The surface this binder covered lay near the N-terminus of an unannotated protein from a freshwater metagenome. It comprised a β-strand and the helical stretches that followed it, a mix of backbone hydrogen-bonding groups, polar side chains and hydrophobic ones. The structures and binding effects you will meet here all came from computation, and none was measured.

The target: MATVRLRRGAQEDVAKADGSQLSAIANGLKKLQVSPDLRGEALGDNLAGYRKLVLGCRKLRIVYKYDPLEDLVIVIAIGRRRDEEVYKLALSRISDDSADSLGDI

The starting design, an 88-residue minibinder: MSKNMKRALEVYEKLKELAEKRGGASVRIFLRRDGDRVTAIIEVRLDDDENIDEFMLVLAEKAPGAKAISITADGIIIELDVEEEEEQ

Predicted complex (target, then binder):
């Protein structure tokens, strides 16, 4: 089973959830431990290489990346699809990460 | 005892109370030195199919900004920085 790790931003996203949202998030995180590269849907364009999982409440998405070498799921953002909220969060967070790790090829 | 260590122990005790109340879970805490930093490692071991919702609720309230929160095959691991040298 894969390890599912919450990045700093994703931890903040969990902290904002209400009880029913938290339950859906927790279930989603557990699901990502099994075949995370086959779950959800692959994202394209500026989020290529990332995936989304639609949660049971259908208002929320988990945006994540799977590292098969480490068998590790890195959760980038959790949020609503409305107004592309979760995708905007993910983009801002990976842009910062890309800048930090740009020279580490 | 540092402020961060007191917070880590508070998180540990809350999770331990929850685990004892529910059953099917156990909680450990230990320290690990990572270079110049000391990290409290809180390990929540869950029996199969145990719901993690209540543990996630405690973590959302008590451990914002943890170094890492990881959901593993055996449960949940929380890493909290507990030693930070204040410098002149």
């Amino acid at each position: 089973m894969a390890t599912v790790r919450l990045r700093r931003g994703a931890q903040e996203d969990v902290a904002k959830a209400d009880g029913s949202q938290l339950s859906a998030i927790a279930n989603g995180l557990k699901k990502l431990q099994v075949s995370p590269d086959l779950r959800g849907e692959a994202l394209g364009d500026n989020l290529a290489g990332y995936r989304k999982l639609v949660l049971g409440c259908r208002k929320l998405r988990i945006v994540y990346k799977y590292d098969p070498l480490e068998d590790l799921v890195i959760v980038i953002a959790i949020g609503r699809r409305r107004d592309e909220e979760v995708y905007k969060l993910a983009l801002s967070r990976i842009s910062d990460d890309s800048a930090d790790s740009l020279g580490d090829i | 005892m540092s402020k961060n260590m007191k917070r880590a122990l508070e998180v540990y005790e809350k999770l331990k109370e929850l685990a004892e109340k529910r059953g099917g879970a156990s909680v450990r805490i230990f320290l690990r030195r990572d270079g110049d930093r000391v990290t409290a490692i809180i390990e929540v071991r869950l029996d199969d199919d145990e719901n993690i919702d209540e543990f996630m609720l405690v973590l959302a309230e008590k451990a914002p900004g943890a170094k890492a929160i990881s959901i593993t095959a055996d449960g949940i691991i929380i890493e909290l920085d507990v030693e930070e040298e204040e410098e002149q």

At the outset, the binder's third strand paired with the target's strand, Ile69 with target Leu6 and Ile71 with target Val4. Its second helix lay against target Leu22, Ser23, Ala26 and Lys30, and the loop between them reached target Gln11. Each trial mutated the best binder so far, which I'll call the parent sequence.

According to the prediction, the first trial, I52S+A73P, made the binder worse at holding the target. Ile52, on the second helix, had rested against target Ala26 and Lys30, whereas serine found no lasting contact. Loop position 73 still met target Met1 as proline. I suspect the lost hydrophobic packing, though the two mutations were not separated.

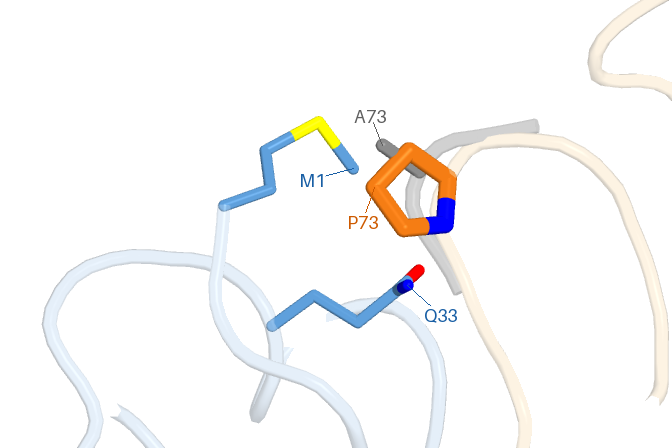
A73P near target Met1 and Gln33, with the old side chain gray, the new one orange and target residues blue. Only one of the repeated predictions is pictured each time, with dashes for its possible hydrogen bonds; the discussion ignores those that don't recur across predictions.

With I52D alone, the modelled hold on the target loosened. Aspartate kept contact with target Lys30 and formed a salt bridge to it, but left Ala26. Apparently a charge pair was poor payment for the nonpolar surface that isoleucine had offered.

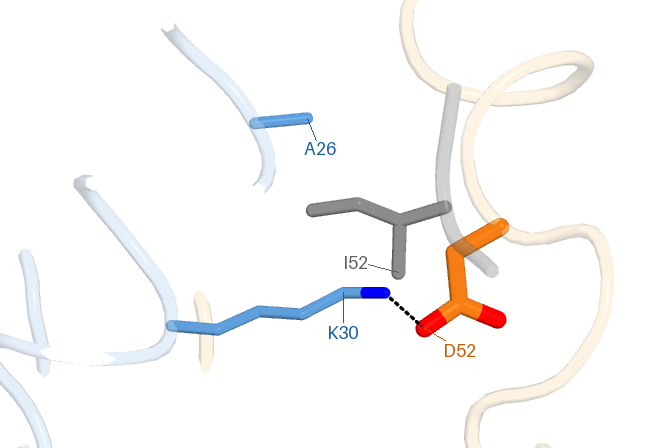
I52D beside target Ala26 and Lys30.

A60G+I69A was expected to weaken binding. Helix residue Ala60 had grazed target Val14 and Ala15, and glycine grazed only Ala15. On the strand, Ala69 kept the backbone bond to target Leu6 and packed against Leu6 and Gln11. Elsewhere, binder Ser70 lost its hydrogen bond to target Arg5. Trimming two side chains may have left the interface less well supported.

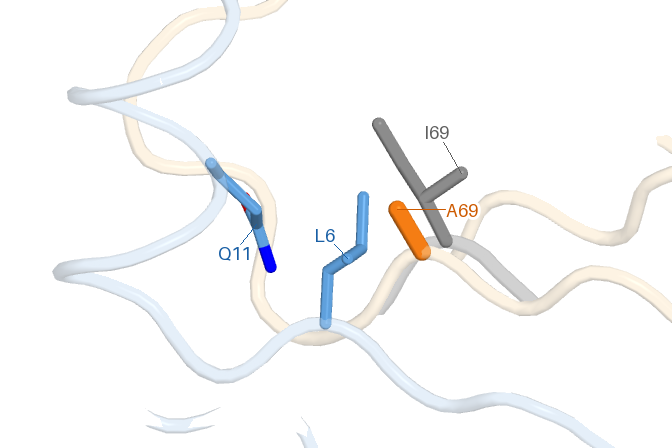
I69A with target Leu6 and Gln11.

Next to the parent sequence, the I52M+A73S variant was predicted to bind about equally well. Methionine covered target Ala26 and Lys30 as isoleucine had, and Ser73 stayed against target Met1. That fitted the idea that position 52 needed a sizeable hydrophobic side chain.

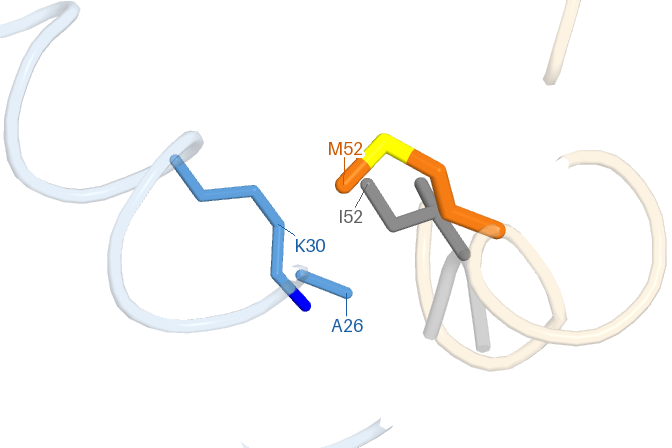
I52M beside target Ala26 and Lys30.

By the prediction, K67N left the binder no better or worse at holding the target. On the third strand, lysine had only brushed target Gln11. Asparagine brushed Leu6, Arg7 and Arg8 too, but such glancing contacts seemed to count for little.

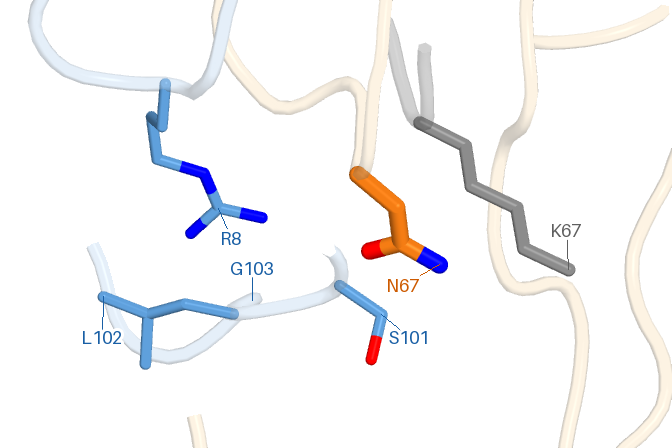
K67N with target Arg8, Ser101, Leu102 and Gly103.

With D53V+S70Y present, the computed hold stayed about the same. Valine gave up the helix's hydrogen bond to target Ser23 and leaned on Leu22, while tyrosine replaced the strand's hydrogen bond to target Arg5 with packing against Thr3 and Arg5. New packing may have offset the lost bonds. The starting design remained the parent sequence.

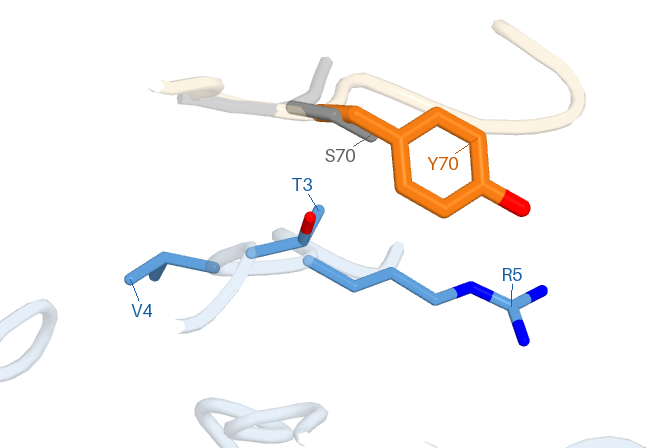
S70Y with target Thr3, Val4 and Arg5.

G65K was expected to improve binding greatly, and it was carried into the parent sequence. In the loop before the third strand, glycine had just touched target Gln11, and lysine lightly touched both Arg8 and Gln11. Binder Ala68 also settled against target Arg5, but it had done that in earlier trials without benefit. These contacts hardly explained so large a gain. Perhaps replacing a flexible glycine steadied the loop.

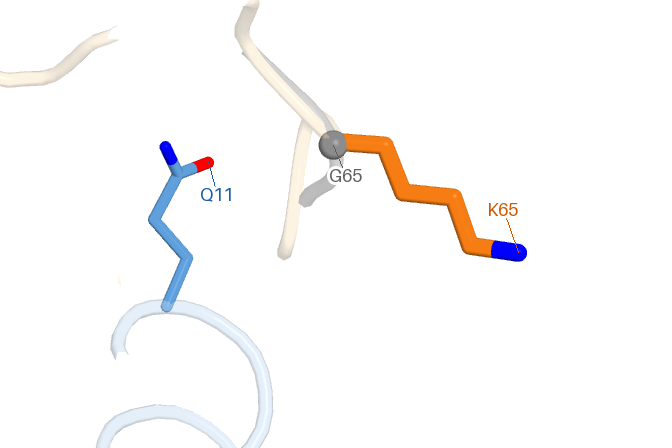
G65K near target Gln11.

Against this new parent sequence, the A60L+K65Y variant bound far worse in the prediction. Leu60 sat against target Val14 as alanine had, and Tyr65 made a backbone hydrogen bond to target Arg8, but binder Ile52 slipped off target Ala26. Either bulky replacement might have displaced the binder.

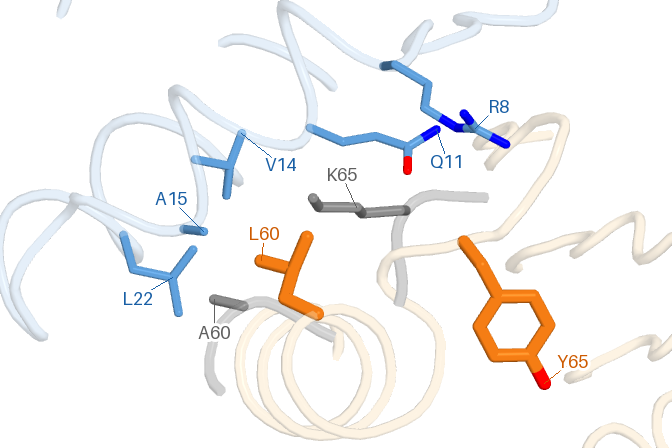
A60L+K65Y with target Arg8, Gln11, Val14, Ala15 and Leu22.

According to the prediction, M56I+A66E made the binder much worse at holding the target. Helix residue Met56 had skimmed target Val14, Leu22, Ala26 and Leu29, while the shorter, branched isoleucine packed on Ala26 alone. In the loop, Ala66 had hydrogen-bonded through its backbone to target Gln11, and glutamate kept no stable contact. Either change could have been responsible.

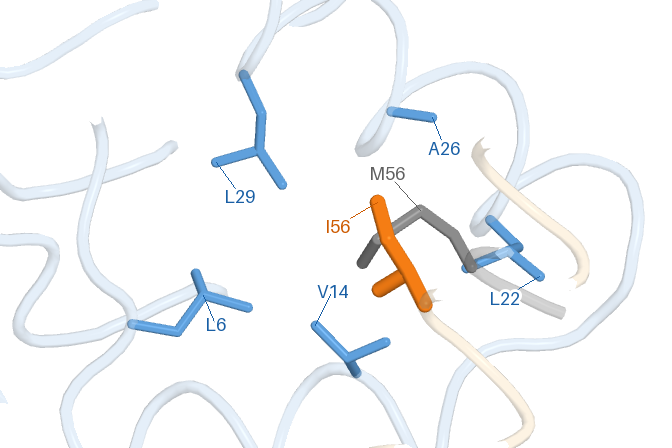
M56I among target Leu6, Val14, Leu22, Ala26 and Leu29.

Once D53L was introduced, the modelled hold loosened. Leucine packed against target Leu22 and Ser23 but could not make aspartate's hydrogen bond to Ser23. Binder Met56 gained packing, while Ile52, Ala60 and Ser70 each lost a contact. Since valine had been tolerated here alongside S70Y, the missing bond was probably not the whole story, and leucine may have shifted the helix.

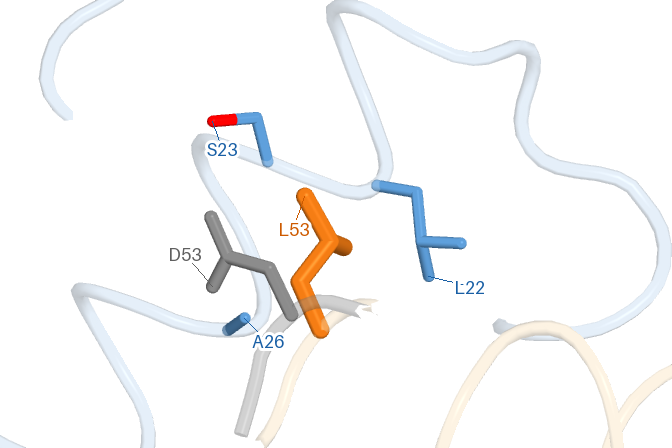
D53L with target Leu22, Ser23 and Ala26.

K65A+A66G was expected to weaken binding sharply. Ala65 lost lysine's light contacts with target Arg8 and Gln11, and Gly66 merely grazed Gln11 where there had been a backbone hydrogen bond. Removing the lysine and putting a glycine back into this loop plausibly made it too mobile.

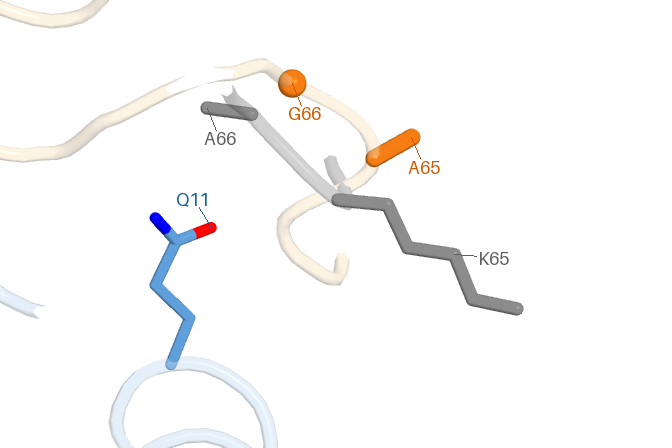
K65A+A66G near target Gln11.

Compared with the parent sequence, the S70W+I71M variant was predicted to bind far worse. On the strand, tryptophan traded the hydrogen bond to target Arg5 for packing on Thr3, Arg5 and Leu72. Met71 kept its contacts with target Val4 and Leu29 and added Lys30 and Gln33. Yet binder Ile52 left target Ala26, and binder Ala68 left Arg5, so the larger side chains may have disturbed the overall fit.

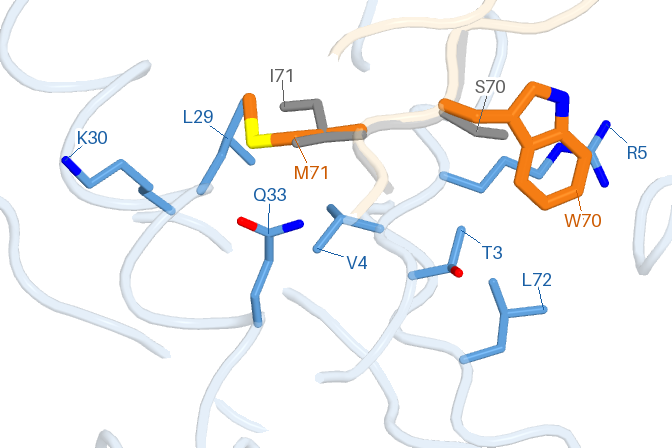
S70W+I71M with target Thr3, Val4, Arg5, Leu29, Lys30, Gln33 and Leu72.

In the prediction, M56Y+A63V made the binder far worse at holding the target. Tyrosine exchanged methionine's spread of light contacts for packing on target Leu29, and loop position 63 went from grazing target Ala15 to grazing Gln11. Binder Ile52 lost both its partners, as though the rigid ring had propped the helix away, although the valine could also have contributed.

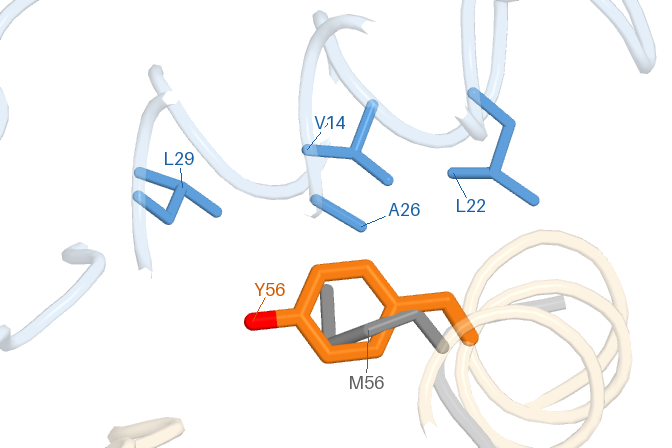
M56Y among target Val14, Leu22, Ala26 and Leu29.

With D53E+A63L in place, the computed hold loosened. Glutamate kept the hydrogen bond to target Ser23 and packed against it, while Leu63 brushed target Gln11 instead of Ala15. The contacts offered no clear reason for the decline.

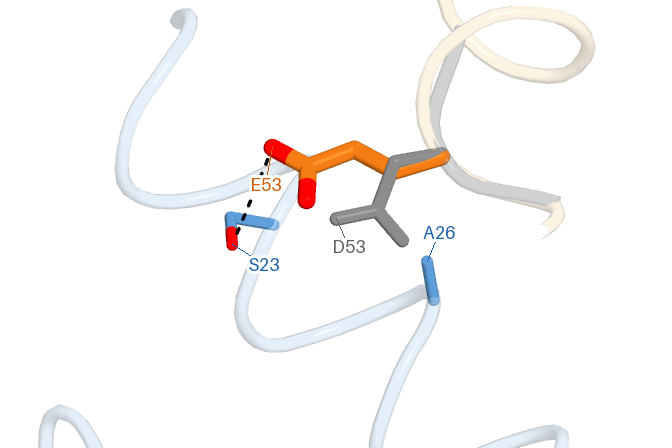
D53E with target Ser23 and Ala26.

A66S+A68E was expected to weaken binding severely. Ser66 lost the loop's backbone bond to target Gln11. On the strand, Glu68 lay against target Arg5 as alanine had, with no salt bridge to show for its charge. This was the third replacement of Ala66 to accompany a large loss, though always with a partner mutation.

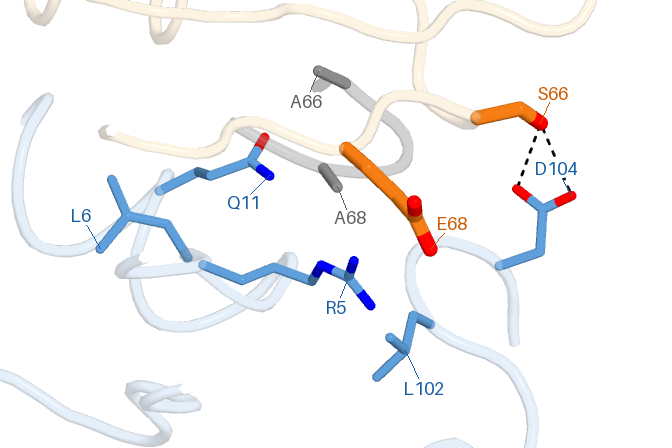
A66S+A68E with target Arg5, Leu6, Gln11, Leu102 and Asp104.

Next to the parent sequence, the G24N+L57E variant was predicted to bind better, and both mutations were kept. Loop position 24 had no persistent target contact before or after. On the helix, Glu57 packed against target Leu22 as leucine had, presumably through its methylene groups. Binder Asp48 gained packing on target Met1 and a backbone bond to Lys30, and the backbone bond to target Gln11 passed from binder Ala66 to Leu59. That suggested a small reseating, which I could not assign to either mutation.

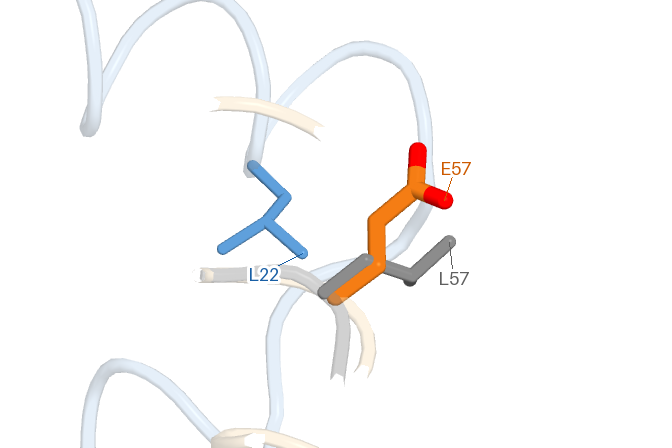
L57E beside target Leu22.

That design was the best overall. It carried G24N+L57E+G65K, was predicted to bind far better than the start, and had a confidently modelled interface.

The final sequence: MSKNMKRALEVYEKLKELAEKRGNASVRIFLRRDGDRVTAIIEVRLDDDENIDEFMEVLAEKAPKAKAISITADGIIIELDVEEEEEQ

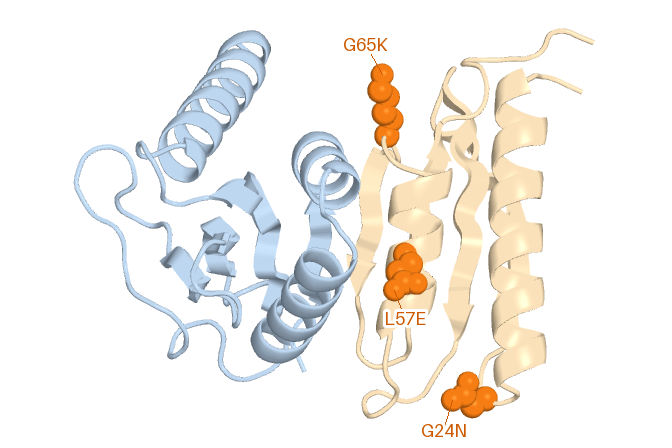
The whole final complex, with the target pale blue, the binder pale orange and the side chains that differed from the start as orange spheres.

So what did this target want? The predictions favored a binder strand paired backbone to backbone with its own, with Lys67, Ile69 and Ile71 meeting target Arg8, Leu6 and Val4. The two isoleucines added hydrophobic packing, and binder Asp81 formed a salt bridge with target Arg8. On the binder's helix, they favored a sizeable hydrophobic residue at 52 over target Ala26 and Lys30, flexible methionine at 56, aspartate at 53 for target Ser23 and small alanine at 60 against target Val14. Glutamate served at 57 beside target Leu22. In the loop facing target Arg8, Gln11 and Glu12, lysine at 65 gave the clearest predicted gain, with alanines best retained at 63 and 66.

The predictions argued against short polar residues at 52, leucine at 53 and glycine at 65. More tentatively, because the mutations came in pairs, they disfavored replacing Ala66 or adding bulk at 56, 60, 63 or 70 and 71 together. An extra local contact was seldom worth having when the rest of the modelled interface gave way.